Editing an antibody Fv against a GST N-terminal domain-containing protein

The target was a GST N-terminal domain-containing protein from Gammaproteobacteria: MSWYREILASLPSVFTAPVKRSASDQHRAERLANCLTLYDLNTCPYSAKVRRHLKHLNVAITVKNLKRCHIYQNELIGGGGRAQVPCLRIETSKGTRWLYESEDIVMYLNKKFMPKASVCD

The starting Fv (chains H: and L:, each numbered sequentially; unprefixed residues are the target's): VH: QVQLVQSGAEVKKPGSSVKVSCKASGGTSDHLDIHWVRQAPGQGLEWMGEIKSLIDKTDYNQRFKGRVTITADESTSTAYMELSSLRSEDTAVYYCARIEGPGGHGALGIWGQGTLVTVSS VL: DIVMTQTPLSLSVTPGQPASISCRSSQSLVFNGQFIELHWYLQKPGQSPQLLIYEASNRFSGVPDRFSGSGSGTDFTLKISRVEAEDVGVYYCMQTYLKPQTFGQGTKLEIK

Backbone model:
Amino acid sequence: MSWYREILASLPSVFTAPVKRSASDQHRAERLANCLTLYDLNTCPYSAKVRRHLKHLNVAITVKNLKRCHIYQNELIGGGGRAQVPCLRIETSKGTRWLYESEDIVMYLNKKFMPKASVCD
Amino acid sequence: QVQLVQSGAEVKKPGSSVKVSCKASGGTSDHLDIHWVRQAPGQGLEWMGEIKSLIDKTDYNQRFKGRVTITADESTSTAYMELSSLRSEDTAVYYCARIEGPGGHGALGIWGQGTLVTVSS
Amino acid sequence: DIVMTQTPLSLSVTPGQPASISCRSSQSLVFNGQFIELHWYLQKPGQSPQLLIYEASNRFSGVPDRFSGSGSGTDFTLKISRVEAEDVGVYYCMQTYLKPQTFGQGTKLEIK
């Protein structure tokens, strides 16, 4: 059952080509991505939605799966306030933000990684 | 310690607009999740809407039928609520409020002092 | 919209005695089988509302331990084990499960 859910969760990303960038633009996108951490669970369809969107945006970020390490759940509760996934941790020049809700996370990722995205502030 | 300081009381005529400000001070003044709640004299609390400044997302109570506009200016750490086409039943105290750190998801832990708006002929 | 119903609407209590306020929602407030989207506020006379209890049962910072919250699903209770004079005001429950977020109609607590 979990393998079936994982396949279903990945299907939309198969139908959308990844964003293509010049080498310098891709390097810039990867530098922006260094400010981000996704807390997730493999079996969560909303977490899968965010992972698929990251593949479409052609960026890799740190992923902390809550089942792999109990420390990650403690980090998420301590920083964000609850063990709800997906959650995006965002390091900015003014501090750390914790963004819940897959729809909101996708909006943020689009803002940062679609054309003319800024460096991680 | 974050504080929310609102603009002063206003007297308005029916059909006009009012714009109430809400300045966050103290603590971190990073991106704001600001809610607006009003209270007519002798009545209960009514949620008007919110802004998540990090992603420029607003959500409104449809009861106000597009008369409310919520904005934020990150450079001054100030949110604004504008209510147009004022009616006498819009006489109320208007509060801004925000979620207070971890463990308070959805819960409004910090409230402004309130702004009385009086709508009369 | 989720309708929040408080009972009683008014409560008169002798100092030192317990008080109990009920809040019912028109649908379940349990998000993702795990998180309860119900919060309690006190509005003292002439003041802004202040948060007392978040997520049904968690006391907010600085709230005395005589306040406790319980419940899940659609039925929630705020209890004050020994009412004090400073507890006078109007108590509101609030749901954040669906937008628009909504409040109960309020329960006025007075001292006899």

All structures and binding outcomes here were predicted by computer, and none came from an assay.

Round 1. Following H:L32I/H:K52H/H:I55F, the binder was predicted to bind far more weakly than the starting design, which remained the template for further edits. H:Lys52 had formed a salt bridge with Asp104, H:Ile55 had rested against Asp104 and Tyr108 on the same helix, and H:Leu32 had made no steady contact. The variant could not be placed reliably. Histidine, shorter than lysine and mostly neutral, probably gave up the bridge, and phenylalanine may have crowded the helix.

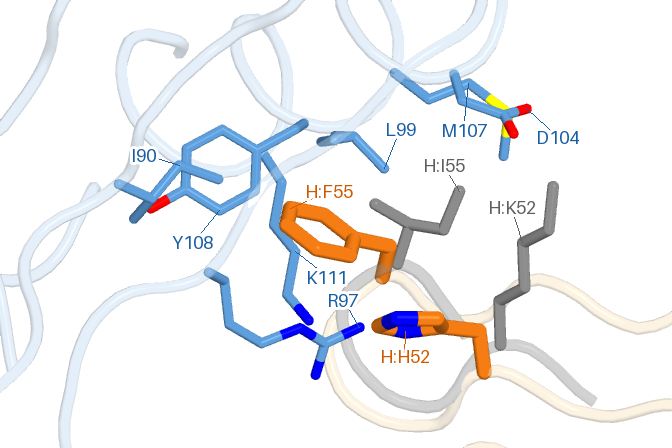
H:I55F and H:K52H laid onto the template's pose near Asp104, Met107 and Tyr108, with old side chains gray, new ones orange and target residues blue. Dashes in these pictures mark polar contacts in a single prediction; the text counts only contacts that most of the models share.

Round 2. In this binder, H:I55H/H:P102Y/H:G103T sharply reduced predicted binding. The edits put a polar ring where H:Ile55 had met Asp104 and Tyr108, and enlarged both H:Pro102, which had lain against Gly79, and its noncontacting neighbor H:Gly103. No dependable pose emerged, so the damage could not be assigned to either loop.

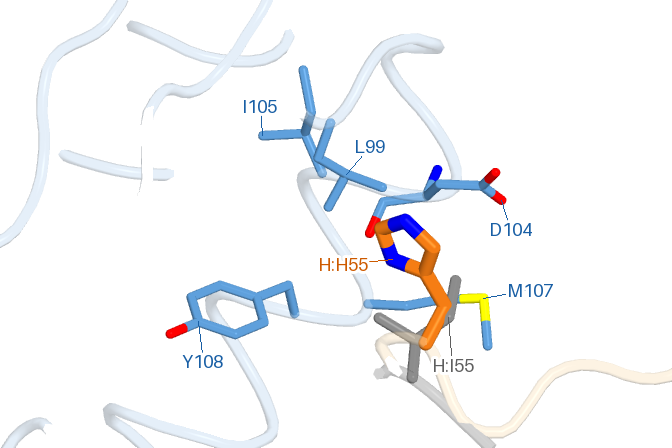
H:I55H laid onto the template's pose beside Leu99, Asp104 and Tyr108.

Round 3. Relative to the template, L:F35T was expected to bind far worse. The ring of L:Phe35 in CDR-L1 had lain against Arg82 and Gln84, and without it the binder's position became uncertain. A small polar threonine probably could not replace the broad surface that phenylalanine offered these long side chains.

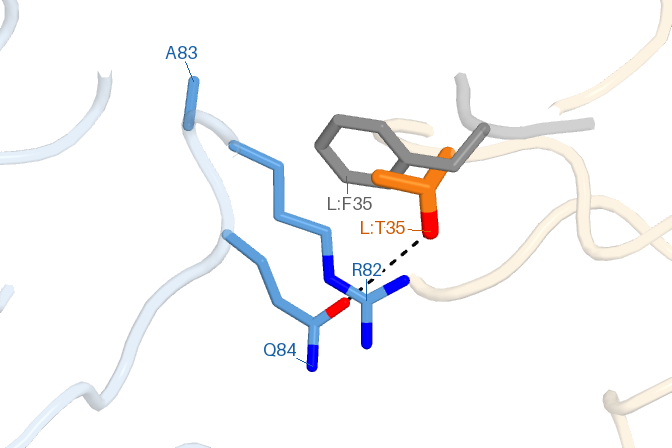
L:F35T with Arg82, Ala83 and Gln84.

Round 4. Following H:L54D/L:F31R/L:F35L/L:E37R, modelled binding was much weaker, and no convincing complex formed. H:Leu54 had leaned on Arg97 and Tyr108, L:Phe31 on Gln84, and L:Phe35 on Arg82 and Gln84, while L:Glu37 had formed a salt bridge with Arg82. Putting a positive charge opposite Arg82 was a plausible cause, as was exchanging a hydrophobic leucine for aspartate, but neither was isolated.

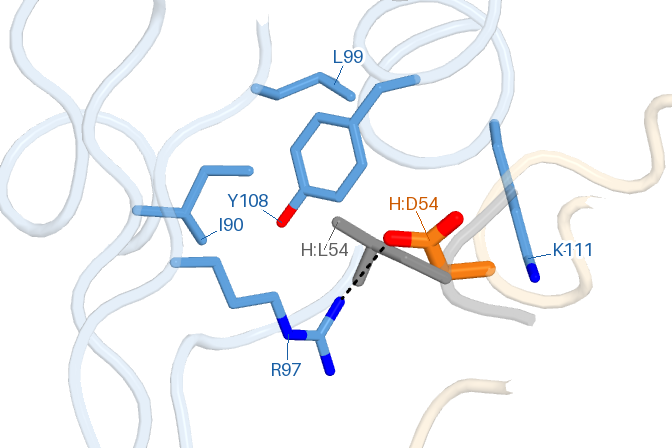
H:L54D among Ile90, Arg97, Leu99 and Tyr108.

Round 5. The single edit H:D30N boosted predicted binding and entered the template. H:Asp30 in CDR-H1 had hydrogen-bonded to Thr92 and pressed against Lys94, whereas asparagine only grazed Lys94. Elsewhere, framework residue H:Glu74 gained a backbone hydrogen bond to Lys94 and a salt bridge with Arg97, while L:Phe31 loosened from Gln84. The benefit therefore seemed indirect: removing one carboxylate may have let another engage this basic patch.

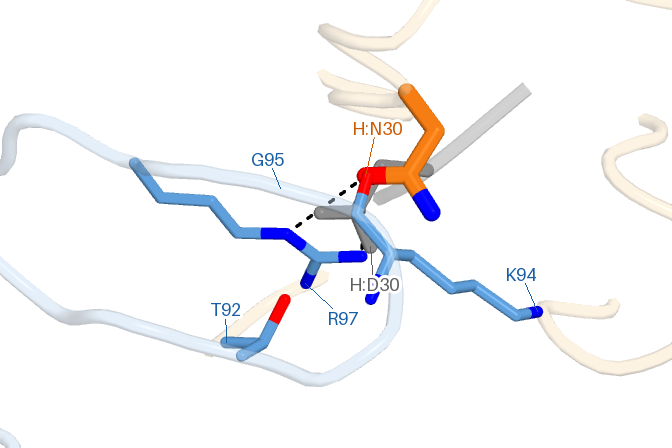
H:D30N near Thr92, Lys94 and Arg97.

Round 6. Relative to the new template, H:S29H/H:P102T/H:G104Y was predicted to bind worse. H:Thr102 replaced proline's light contacts with a backbone-to-backbone hydrogen bond to Gly81, and L:Phe31 returned to Gln84. However, H:Ser29 had brushed Thr96 and H:Gly104 had brushed Gly80 and Gly81, and neither larger replacement found a steady partner. The added bulk may have outweighed the gains.

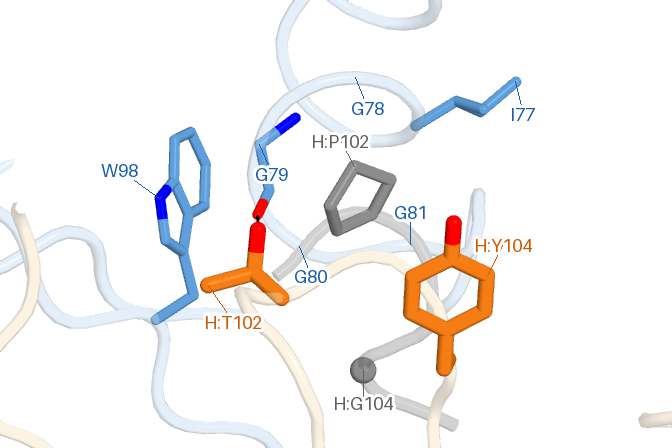
H:P102T and H:G104Y beside the stretch from Ile77 to Gly81.

Round 7. Following H:S29T/H:N30R/H:K52N/L:E55D, the binder was computed to bind far more weakly and had no trustworthy pose. The edits removed the charge that H:Lys52 had offered Asp104 and shortened L:Glu55, a salt-bridge partner of Arg82. H:Ser29 and H:Asn30 had only skimmed Thr96 and Lys94, but arginine near that lysine could have added repulsion. Poorer charge pairing was a likely explanation.

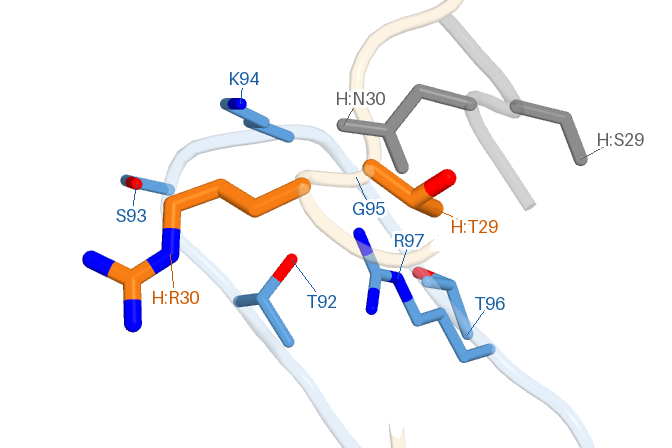
H:N30R and H:S29T laid onto the template's pose near Lys94, Thr96 and Arg97.

Round 8. In this binder, H:S29H/H:G104Y/L:N32Q reduced predicted binding. As in round 6, H:His29 and H:Tyr104 lost the faint contacts with Thr96, Gly80 and Gly81, and neither L:Asn32 nor L:Gln32 held the target. H:Gly103 gained a backbone hydrogen bond with Gly80, but H:Glu74 let go of Lys94 and Arg97. Suspicion fell on the heavy-chain edits shared by both rounds.

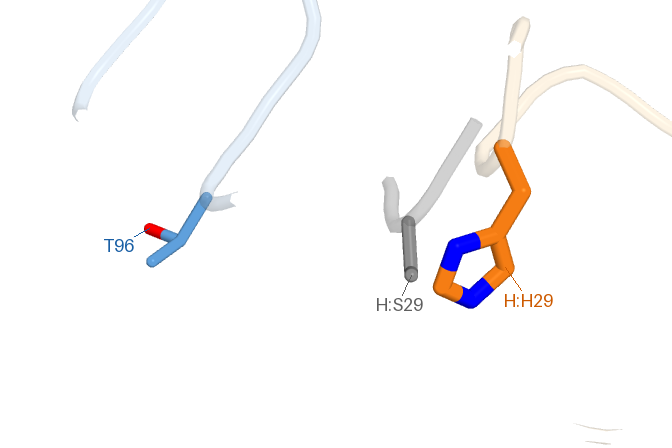
H:S29H next to Thr96.

Round 9. Relative to the template, H:N30D/L:F31Y/L:I36T was expected to bind about the same, and it was not kept. Restored H:Asp30 settled against Lys94, and H:Glu74 lost its bonds to Lys94 and Arg97. L:Tyr31 sat more firmly on Gln84 than phenylalanine had and hydrogen-bonded to Glu101, while light-chain position 36 stayed out of contact. The tyrosine's gain may have offset the reversal of round 5.

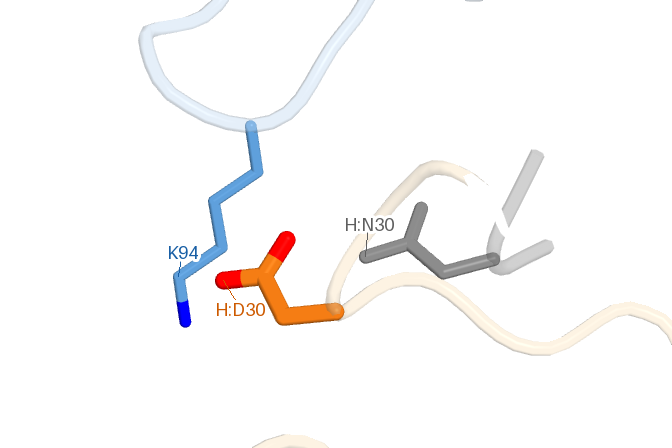
H:N30D beside Lys94, with the old binder laid onto the new pose.

Round 10. Following H:H31E/H:K52N/H:L54Q/L:F31Y, predicted binding was far weaker, with no well-defined placement. H:His31 had rested on Arg97, H:Leu54 on Arg97 and Tyr108, and H:Lys52 had paired with Asp104. Since L:Tyr31 had appeared tolerable in round 9, the lost charge and hydrophobic surface on the heavy chain were the likelier causes.

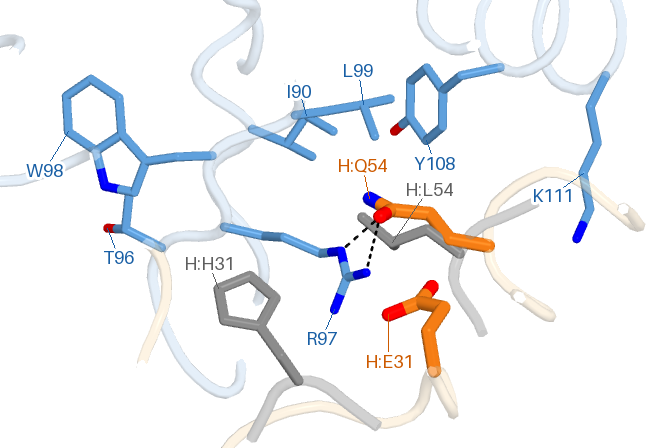
H:L54Q and H:H31E near Ile90, Arg97 and Tyr108.

Round 11. Together, H:H31D/H:P102T/L:F35Y greatly reduced modelled binding. The binder adopted a different pose, in which H:Asp31 formed a salt bridge with Arg97 in place of histidine's packing, and H:Thr102 lost proline's faint contacts. L:Tyr35 lay against Pro45 and Tyr46, whereas phenylalanine had covered Arg82 and Gln84. The new bridge apparently did not make up for the rearrangement.

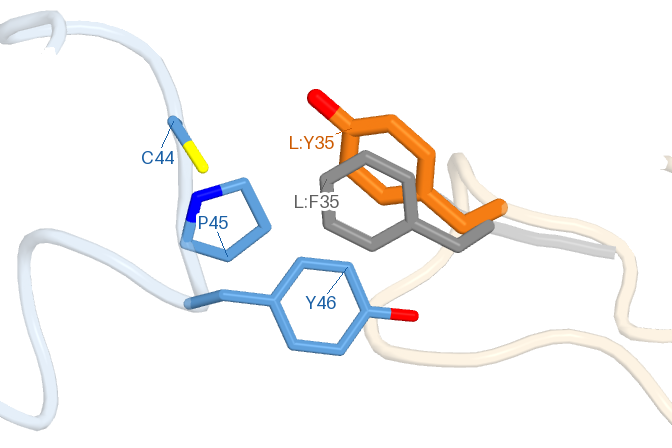
L:F35Y by Cys44, Pro45 and Tyr46, with the old binder laid onto the new pose.

Round 12. Relative to the template, H:D56Q/H:G101S/H:P102T/L:F31Y was predicted to bind better, and all four edits were carried forward. L:Tyr31 again met Gln84 and hydrogen-bonded to Glu101, which phenylalanine's side chain cannot do. In CDR-H3, H:Ser101 extended a light contact with Gly79 to Gly81 as far as Ile77, while H:Thr102 fell out of contact. H:Gln56 gave up the salt bridge with Lys111, which was evidently dispensable here. The tyrosine was a plausible contributor, though no edit was tested alone.

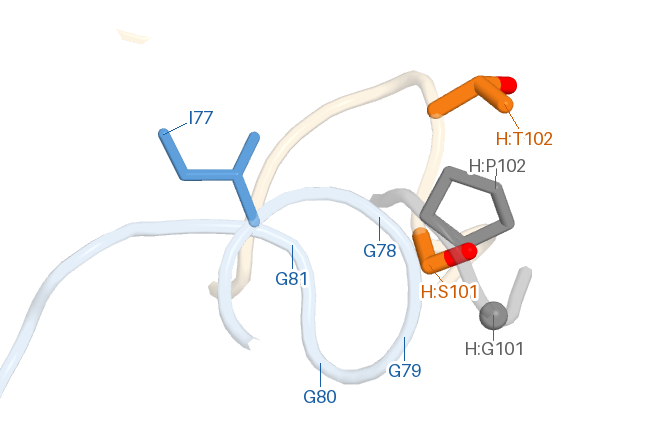
H:G101S and H:P102T along Ile77 to Gly81.

Round 13. Following H:G104Y, the binder was expected to bind more weakly. Glycine had skimmed Gly80 and Gly81; tyrosine brushed only Gly81, and H:Leu54 lost its contact with Ile90. This isolated an edit shared by rounds 6 and 8, and suggested that CDR-H3 needed a small or flexible residue here to lie along the target's glycine run.

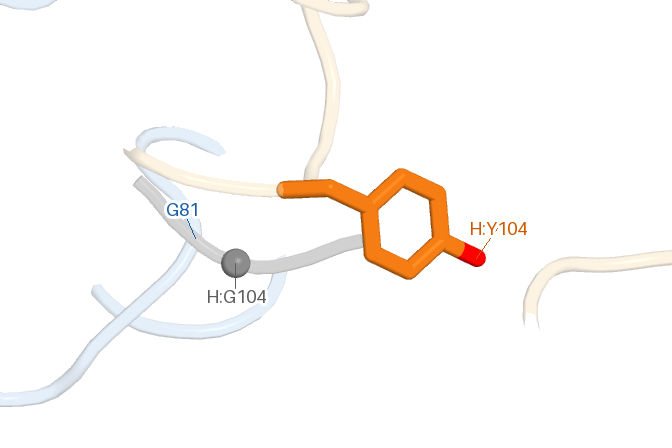
H:G104Y next to Gly81.

Round 14. In this binder, H:L32Y/H:L54W/H:S101T/L:E37Q severely reduced predicted binding. H:Tyr32 gained a hydrogen bond to the Gly79 backbone and H:Trp54 added Leu99 to leucine's contacts, while H:Thr101 grazed only Ile77 and Gly78. Neutral L:Gln37 lost the salt bridge with Arg82, and the pose shifted. H:His105 left Arg82, H:Ile55 left Tyr108, and H:Asp33 lost a bridge with Arg97. Glu101 paired with H:Lys52 but also came close to the like-charged H:Glu50. The larger rings' extra contacts apparently counted for less than the disturbed charge network.

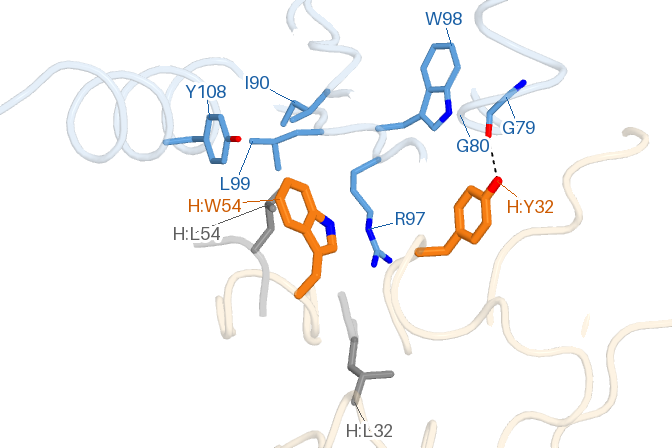
H:L54W and H:L32Y with Gly79, Ile90, Arg97, Leu99 and Tyr108.

Round 15. Relative to the template, H:H31S/L:Y31K/L:N32Q was computed to bind better, and it became the template. L:Lys31 traded tyrosine's Gln84 contact and hydrogen bond for a salt bridge with Glu101, despite sitting near the positive Arg82. L:Gln32 lightly reached Tyr46, Gln84 and Val85, where asparagine had made no steady contact, and H:Ser31 kept only a trace of histidine's contact with Arg97. The new bridge may have outweighed the repulsion, but the edits' shares remained unknown.

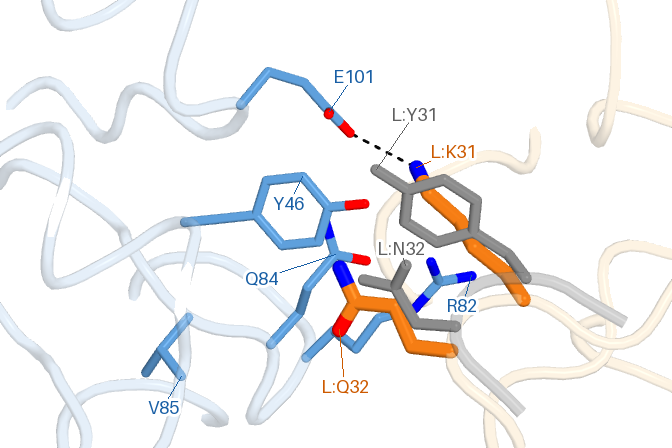
L:Y31K and L:N32Q among Tyr46, Arg82, Gln84, Val85 and Glu101.

Round 16. Following H:I55R, the binder was predicted to bind far more weakly, and the edit was dropped. Isoleucine had fitted against Asp104 and Tyr108, and with arginine no reliable pose was found. Although Asp104 is acidic, H:Lys52 and H:Lys57 already paired with it, so another long cation probably crowded the site while removing a compact hydrophobic contact.

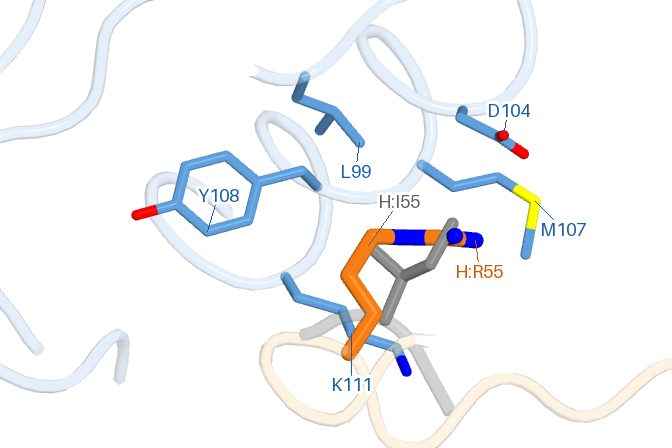
H:I55R near Asp104, Met107, Tyr108 and Lys111.

The best design overall came from round 15, carried H:D30N/H:H31S/H:D56Q/H:G101S/H:P102T/L:F31K/L:N32Q, and was predicted to bind far better than the start, through a confidently modelled interface: VH: QVQLVQSGAEVKKPGSSVKVSCKASGGTSNSLDIHWVRQAPGQGLEWMGEIKSLIQKTDYNQRFKGRVTITADESTSTAYMELSSLRSEDTAVYYCARIESTGGHGALGIWGQGTLVTVSS VL: DIVMTQTPLSLSVTPGQPASISCRSSQSLVKQGQFIELHWYLQKPGQSPQLLIYEASNRFSGVPDRFSGSGSGTDFTLKISRVEAEDVGVYYCMQTYLKPQTFGQGTKLEIK

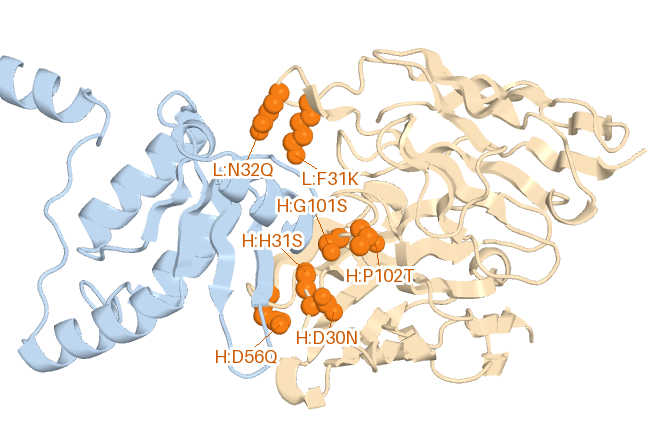
The whole final complex, with the target pale blue, the binder pale orange and side chains that differ from the start as orange spheres.

The predictions favored a binder that matched this target's exposed charges and packed closely beside them. At the Arg82 loop, that meant the acids L:Glu37 and L:Glu55, H:His105 against Arg82 and Tyr100, and the phenyl ring of L:Phe35 across Arg82 to Gln84. At the Asp104 helix, it meant the cations H:Lys52 and H:Lys57, with aliphatic H:Leu54 and H:Ile55 against Tyr108. Single edits supported L:Phe35 and H:Ile55 directly; the case for the others rested on contacts or combined edits.

Toward the edges, the predictions preferred neutral H:Asn30 to aspartate, with H:Glu74 pairing with Arg97 and small H:Ser29 hydrogen-bonding to the Lys94 backbone. They also appeared to favor a partner for Glu101 at light-chain position 31, lysine in the best design. They disfavored tyrosine in place of H:Gly104, aromatic or charged replacements for H:Ile55, replacing L:Phe35, and combinations that disturbed the salt bridges to Arg82 or Asp104, even when new contacts appeared elsewhere.